Designing a minibinder against the GTPase Era

The starting design is a helical minibinder of 72 residues, modelled with its first two helices against the G domain of the GTPase Era from Helicobacter pylori.

Target sequence: KAGFVALIGKPNAGKSTLLNTLLNAHLALVSHKANATRKLMKCIVPFKDKEGYESQIIFLDTPGLHHQEKLLNQCMLSQALKAMGDAELCVFLASVHDDLKGYEEFLNLCQKPHILALSKIDTATHKQVLQKLQEYQKYSSQFLDLVPLSAKKSQNLNTLLECISKYLSP

Starting binder sequence: SAAKMVRTALRAAAVGLPKNEEDIVDQVLYFLSLKGISKEAILAIIDEFEEDFKENGNEDTLERIREEFEAQ

Folding the sequences together gives this model.
Amino acid sequence: KAGFVALIGKPNAGKSTLLNTLLNAHLALVSHKANATRKLMKCIVPFKDKEGYESQIIFLDTPGLHHQEKLLNQCMLSQALKAMGDAELCVFLASVHDDLKGYEEFLNLCQKPHILALSKIDTATHKQVLQKLQEYQKYSSQFLDLVPLSAKKSQNLNTLLECISKYLSP
Amino acid sequence: SAAKMVRTALRAAAVGLPKNEEDIVDQVLYFLSLKGISKEAILAIIDEFEEDFKENGNEDTLERIREEFEAQ
């Protein structure tokens, strides 16, 4: 099976680090397609799950959600909504150190199913991770799954890919 | 939904900090106490994670989590 996945999050959430780690581990191929306003990068990750089923996970690298001047925000918001519309699944990437405001805004904007990826856990204490998991717990009916990970330490990256492949259409 | 949070806590614990970090066990036990999931379902999820904890050298931590949960 193959499926398009929109990767959403603030610039500091580690989207580039995650994609580069997948490329360096030889798990991904890069494809570029130009569009009228911005080059959209595709990162193609072939993945074989624990049961042996094969999939191609196609990450759409998208502009992060952020608050800036109204005009700029509307342009970047429109591009993020277009990427979400082209994908069947979203991954919202948030750092363990971020507050939940970005995620709450994402919930108001996105009607697609999504997985939460909680990044940079290698830079946090267990207490910090526990507190952040408790903060997201109240939204547990909203996300399909939550994966704490570290792109830098290559921790739980296959777990993220497993979760994505589980929710892609056959 | 409680199952998601149990799995999430175990995912963090499997790749967690070095041995004897008491907060890892307490962190997981907090989520195992959530309402809306049976003791049998929790034990089945713990079993799913045996290989992940073993691969990370944390199998003793998982056994402590199981023992403390079963004692509740």
């Amino acid at each position: 099976k193959a499926g398009f996945v929109a990767l959403i999050g603030k610039p500091n959430a580690g989207k580039s680090t995650l994609l580069n780690t997948l490329l360096n581990a030889h798990l991904a191929l890069v494809s570029h397609k130009a569009n009228a306003t911005r080059k959209l990068m595709k990162c193609i990750v072939p993945f074989k799950d624990k049961e042996g089923y094969e999939s191609q996970i196609i990450f759409l690298d998208t502009p992060g959600l952020h608050h800036q001047e109204k005009l700029l925000n509307q342009c970047m918001l429109s591009q993020a909504l277009k990427a979400m519309g082209d994908a069947e699944l979203c991954v919202f990437l948030a750092s363990v150190h971020d507050d939940l405001k970005g995620y709450e805004e994402f919930l108001n904007l996105c009607q697609k199913p999504h997985i939460l990826a909680l990044s940079k856990i290698d830079t946090a204490t267990h207490k910090q991770v526990l507190q952040k998991l408790q903060e997201y717990q109240k939204y547990s009916s909203q996300f399909l799954d939550l994966v704490p990970l570290s792109a830098k330490k290559s921790q739980n990256l296959n777990t993220l890919l497993e979760c994505i492949s589980k929710y892609l259409s056959p | 939904s409680a199952a998601k949070m149990v799995r999430t806590a175990l995912r963090a614990a499997a790749v967690g900090l070095p041995k004897n970090e008491e907060d890892i066990v307490d962190q997981v036990l907090y989520f195992l106490s959530l309402k809306g999931i049976s003791k049998e379902a929790i034990l089945a999820i713990i079993d799913e994670f045996e290989e992940d904890f073993k691969e990370n050298g944390n199998e003793d931590t998982l056994e402590r989590i199981r023992e403390e949960f079963e004692a509740q």

On the binder's first helix, M5, T8 and A12 cover a largely nonpolar target patch formed by L133, F143, L146 and P148. Beside them, K4 and R11 hydrogen bond to the target backbone, and R11 forms a salt bridge with target D145. The second helix lies along the target helix bearing H126, L130 and Q134. Throughout, residues numbered above 72 belong to the target, and the rest belong to the binder unless stated otherwise.

Every structure here, and every gain, loss or lack of change, is computed rather than measured. Each trial mutates the best design so far, called the reference, and is compared with it.

What does S1L/E21F do, given that S1 hydrogen bonds to target S140 and E21 rests against H126? Predicted affinity decreases, and the starting design remains the reference. L1 touches S141 in place of the hydrogen bond, while F21 finds no lasting partner. The added nonpolar surface may be poorly buried, though either mutation could be responsible.

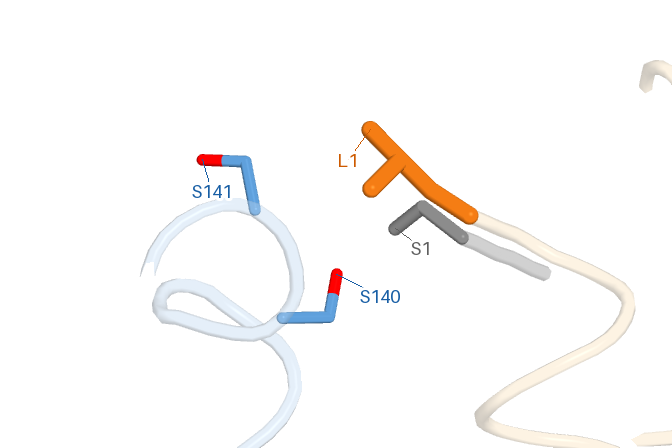
S1L is shown near target S140 and S141, with the old side chain gray, the new one orange and target residues blue. Dashes in these pictures mark polar contacts in a single prediction; a bond that most other predictions lack is treated as absent in the text.

K4 hydrogen bonds to the backbone of target S140 and F143, and V15 lies against Q155 and N156. How does K4L/V15I fare? It scores below the reference and is dropped. I15 keeps the same neighbors, while L4 contacts F143 and D145 but has no side-chain donor for hydrogen bonds. That loss is a plausible cause, although the pair does not isolate it.

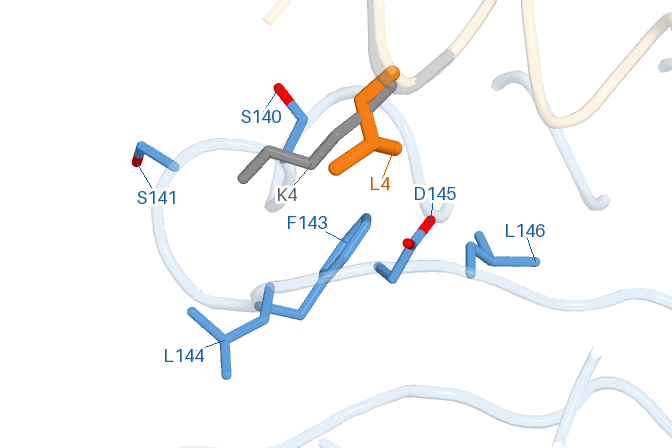
K4L is shown beside the target stretch from S140 to L146.

What if V15S puts a small polar group where valine meets target Q155 and N156? The mutation is predicted to be harmless but brings no gain, so valine stays. S15 hydrogen bonds to Q155 and makes a backbone hydrogen bond with H126, while R11 loses its contacts with P148 and N156. The gains and losses may cancel.

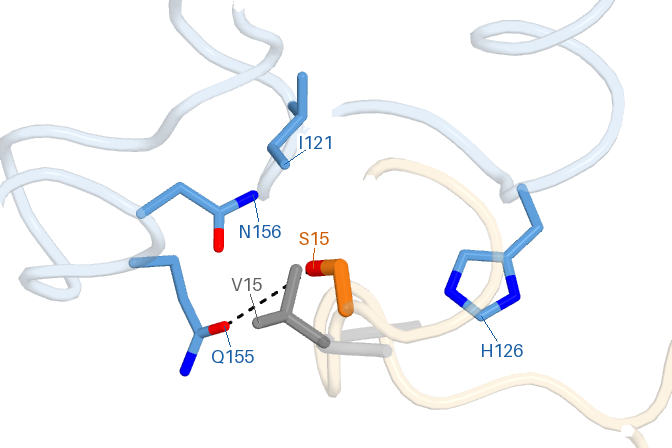
V15S is shown among target I121, H126, Q155 and N156.

On the second helix, F31 spreads over target L130, L133 and Q134. What follows from F31V? The variant is expected to be a much weaker binder and is discarded. It cannot be placed reliably on the target, so there are no new contacts to read. Valine may be too short to cover the leucines that the ring reaches.

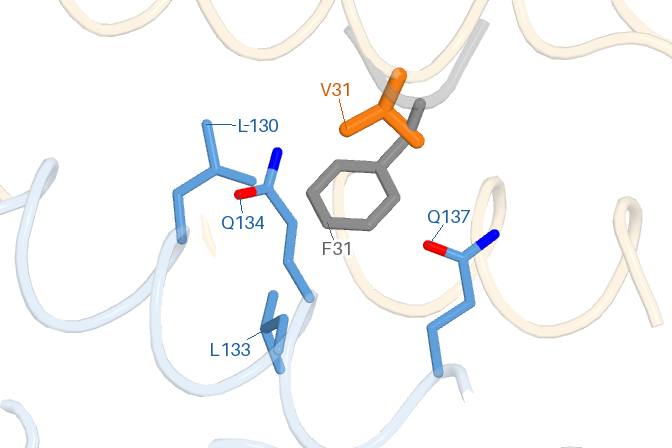
F31V is shown with target L130, L133, Q134 and Q137.

How does L34T affect a loop position that leans on target Q137? Predicted affinity is about the same, and the reference stands. T34 has no steady contact with the target, which suggests that the leucine contributes little, or that new contacts elsewhere with H126 and K127 compensate.

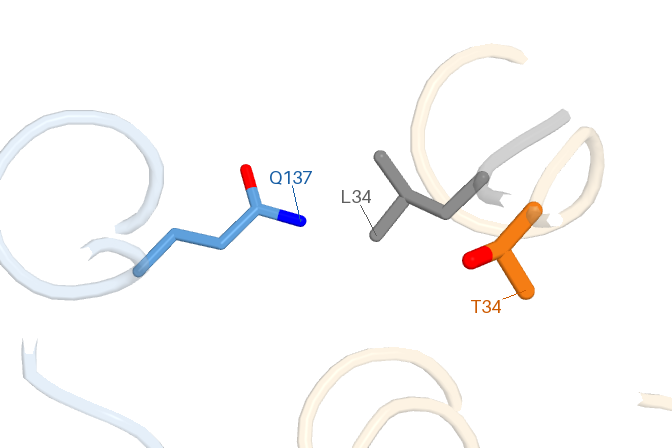
L34T is shown near target Q137.

What happens when K4H/Y30S replaces both the lysine bonded to the target backbone and the tyrosine lying on Q134? The pair is predicted to be very harmful and is not kept. No dependable binding arrangement emerges. Histidine lacks lysine's reach and serine lacks tyrosine's broad surface, so either or both might explain the result.

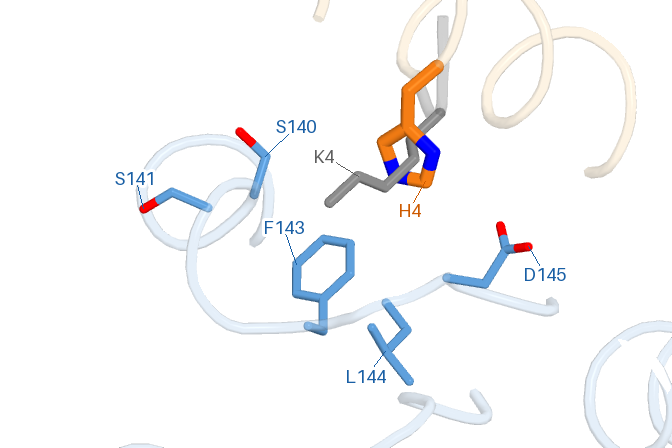
K4H is shown with target S140, S141, F143, L144 and D145.

Does V15K, with its long charged side chain, suit the place where valine touches target Q155 and N156? It scores far below the reference, which is retained. The complex is too uncertain for contacts to explain why. Since serine is tolerated here, length or charge seems a likelier problem than polarity alone.

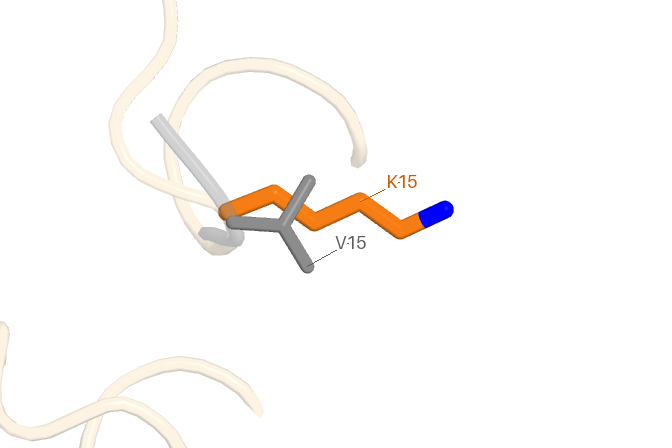
V15K is shown with the old binder laid onto the new pose and no target residue near enough to draw.

A14, on the first helix, makes no steady target contact. What comes of A14K? Predicted affinity increases, and this variant becomes the reference. K14 hydrogen bonds to target N156, V15 gains contacts with I121 and H126, and I24 meets L130. Lysine probably helps by reaching a polar rim that is too distant for alanine.

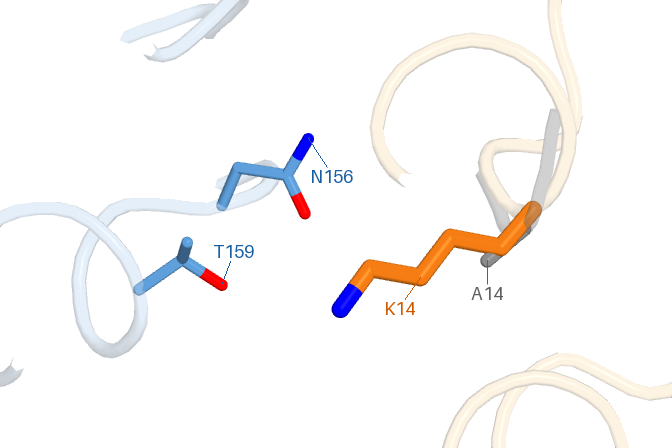
A14K is shown with target N156 and T159.

In the loop after the first helix, P18 only grazes target A124. What is the effect of P18Y? It is predicted to weaken binding, so proline stays. Y18 does lie against H126 and L130, but the K14 bond to N156 disappears, as do the contacts of A12 with P148 and V15 with I121. Accommodating the ring may shift the first helix from its seat.

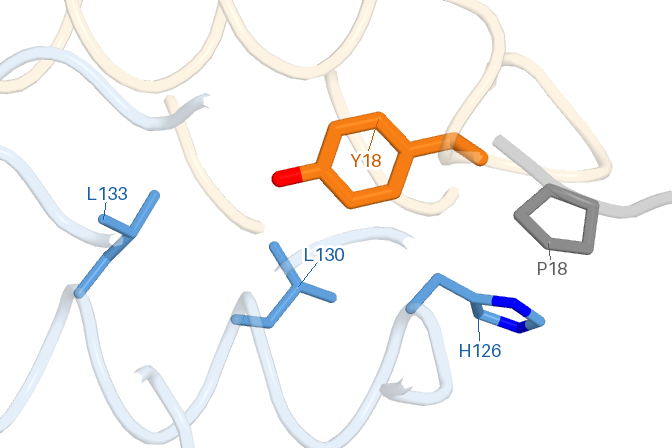
P18Y is shown with target H126, L130 and L133, with the old binder laid onto the new pose.

T8 touches target L133, L146 and P148 and hydrogen bonds to the L146 backbone, much as K4 does to that of S140 and F143. How does the nonpolar pair K4M/T8I perform? It is expected to give a weaker binder and is set aside. M4 rests on S140 and F143, and I8 on L133 and L146, with neither keeping its hydrogen bonding. This trial alone cannot tell which loss matters.

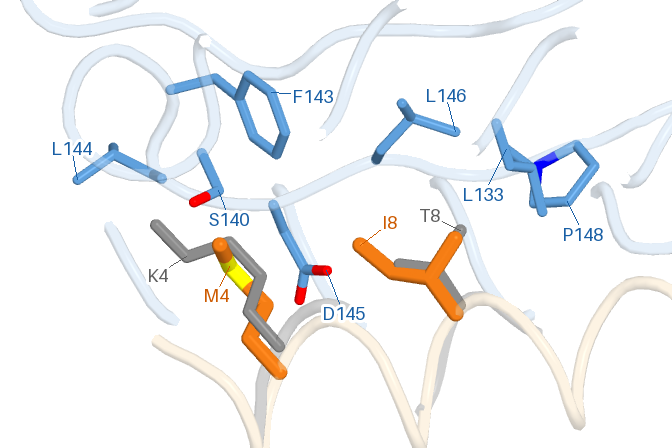
K4M and T8I are shown with target residues including L133, S140, F143, L146 and P148.

V15 now contacts target I121, H126 and Q155, while N20 just brushes H126. What does V15S/N20S bring? Predicted affinity decreases sharply, and the reference is unchanged. S20 settles against H126, but S15 hardly reaches its neighbors. Because V15S is neutral in the starting design, the cause could be N20S, the combination, or a greater reliance on valine once K14 is present.

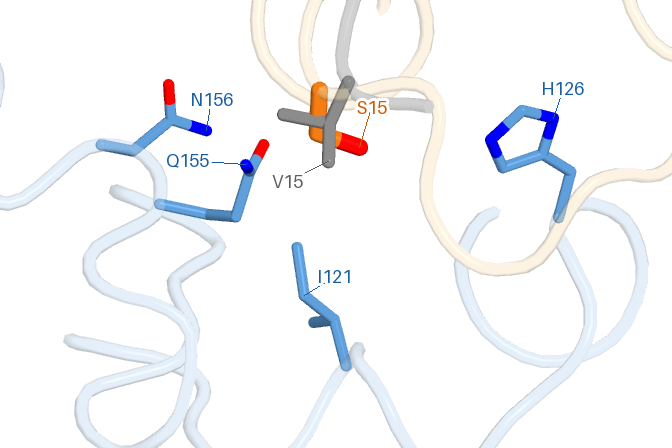
V15S is shown beside target I121, H126, Q155 and N156.

What does T8I do alone, replacing the threonine that sits among target L133, L146 and P148 and bonds to the L146 backbone? It is predicted to strengthen binding and joins A14K in the reference. I8 lies against L133 and L146, where a larger nonpolar side chain apparently outweighs the lost hydrogen bond. This also points to K4M as the damaging part of K4M/T8I, probably because methionine cannot replace lysine's bonds to the target backbone.

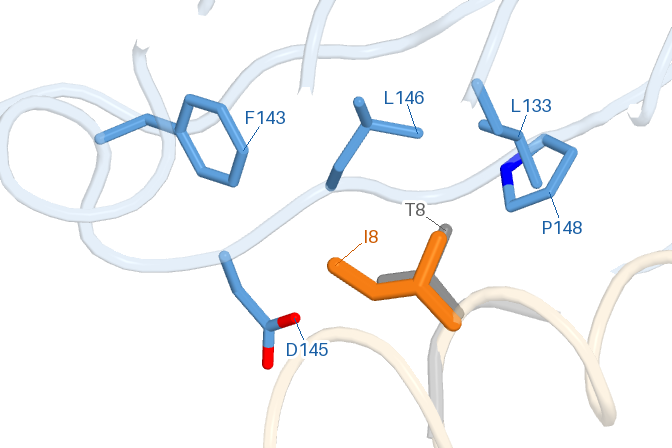
T8I is shown with target L133, F143, D145, L146 and P148.

Does it matter if L34N puts an amide where leucine touches target Q137? The variant scores about level with the reference and is not adopted. Like threonine, asparagine makes no lasting target contact here, adding to the evidence that this position contributes little.

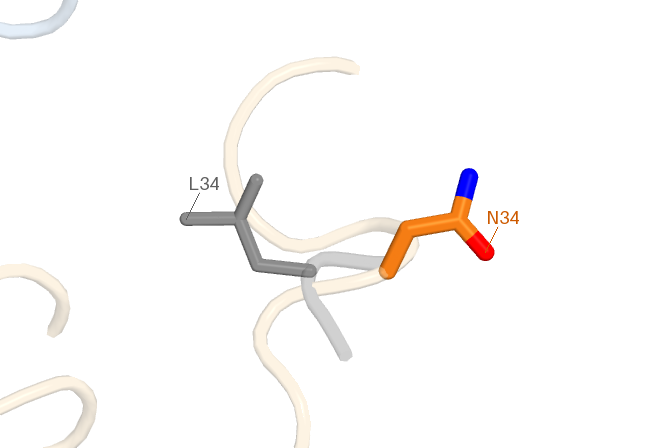
L34N is shown with the old binder overlaid on the new pose and no target residue within drawing range.

D52, on the binder's third helix, only skims target K50 in the current reference. How does D52G turn out? It is predicted to be harmless, with no advantage, and aspartate is retained. G52 has no steady target partner. The charge pairing seems too peripheral to count for much.

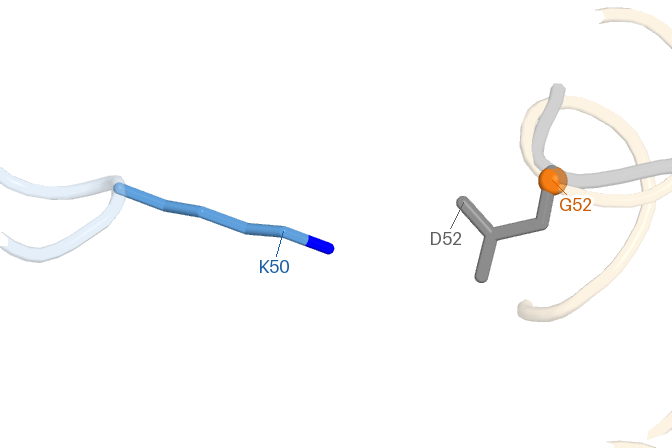
D52G is shown with target K50.

What if K14S shortens the side chain that hydrogen bonds to target N156? The mutation is predicted to be harmful, and lysine stays. S14 scarcely reaches N156, and the backbone hydrogen bonds linking A12 and V15 to H126 are lost. With both alanine and serine scoring below lysine, reach, and perhaps charge, appears to matter here.

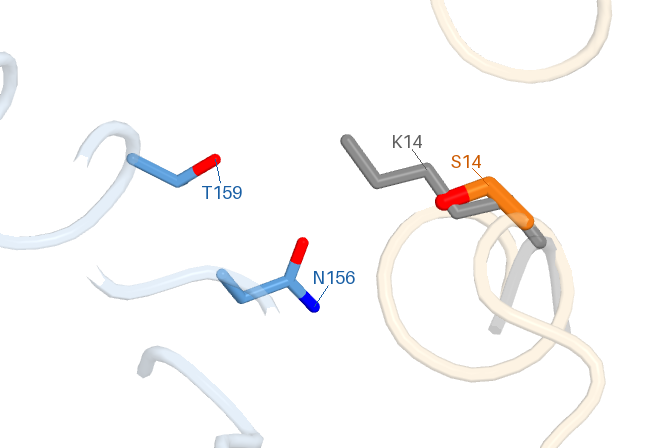
K14S is shown near target N156 and T159.

M5 lies against target Q137 and S140. How does the bulkier M5W compare? It probably scores below the reference, though the call is uncertain, and it is not kept. W5 spreads across L133, Y136, Q137, S140 and F143 and hydrogen bonds to S140. Meanwhile K4 stops packing against F143, and A12 and V15 lose their bonds to H126. The large ring may gain its contacts at the expense of the rest of the helix.

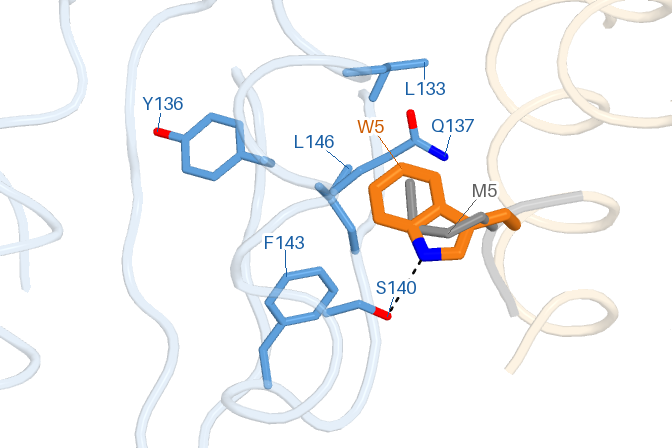
M5W is shown with target L133, Y136, Q137, S140, F143 and L146.

V25 has no steady target contact, whereas Y30 touches target Q134 and hydrogen bonds to Q137. What results from V25E/Y30F? The pair is predicted to be helpful, and both mutations enter the reference. F30 lies on L130, L133 and Q134, and I8 gains contact with P148. Losing the hydroxyl may let the ring settle onto the leucines. E25 has no steady target partner, but it could act through the binder's charge or fold, so the credit cannot be divided.

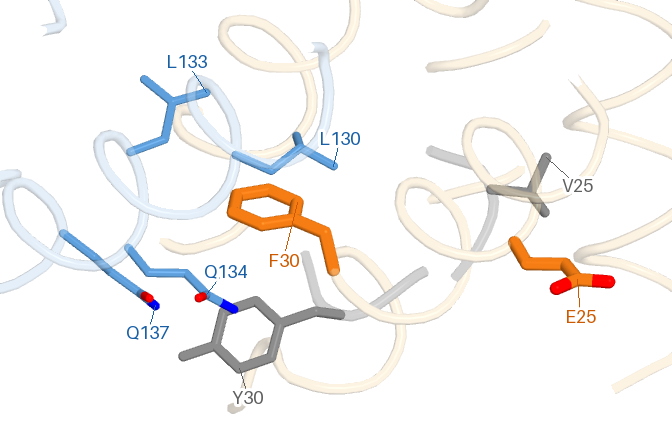
Y30F and V25E are shown with target L130, L133, Q134 and Q137.

With P18 now resting on target H126, what does P18H change? Predicted affinity is essentially unchanged, and the reference keeps proline. H18 makes no lasting target contact, and K14 switches its hydrogen bond from T159 to N156. Proline therefore seems dispensable in this background, and the earlier penalty may reflect tyrosine's particular fit.

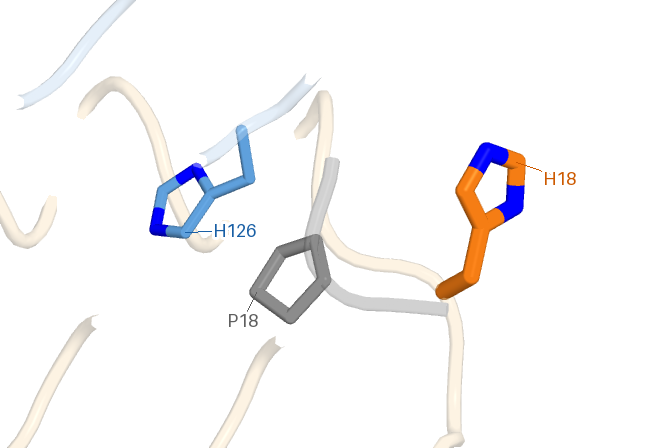
P18H is shown beside target H126.

The best design overall carries T8I/A14K/V25E/Y30F. It is expected to be a much stronger binder than the starting design, and its interface is modelled with confidence.

Final binder sequence: SAAKMVRIALRAAKVGLPKNEEDIEDQVLFFLSLKGISKEAILAIIDEFEEDFKENGNEDTLERIREEFEAQ

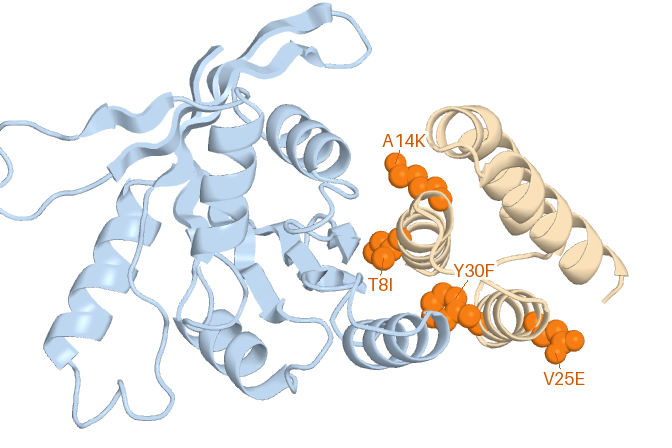
The whole final complex is shown with the target pale blue, the binder pale orange and the side chains that differ from the start as orange spheres.

The predictions favor a first helix with a nonpolar center and long, positively charged side chains on its flanks. Isoleucine at position 8 suits the target patch of L133, F143, L146 and P148, with M5 and A12 alongside. Lysine at position 4 bonds to the backbone of S140 and F143, and every variant replacing it scores lower, though each carries a second mutation. Lysine at position 14 reaches N156 or T159. R11 pairs with D145 in both the starting and final models, but its importance is untested.

On the second helix, the predictions favor an aromatic ring over target L130 and L133. F31 supplies it at the start and F30 in the final model, although the benefit of F30 is seen only together with E25. Positions 34 and 52 tolerate the substitutions tried, while valine remains the safest choice at position 15.

The predictions argue against lysine at position 15, a short side chain at 14, shrinking the ring that covers the target leucines, tyrosine at 18 and probably tryptophan at 5. A larger residue can add contacts of its own and still lower predicted affinity, so each mutation is best judged by what happens across the whole interface.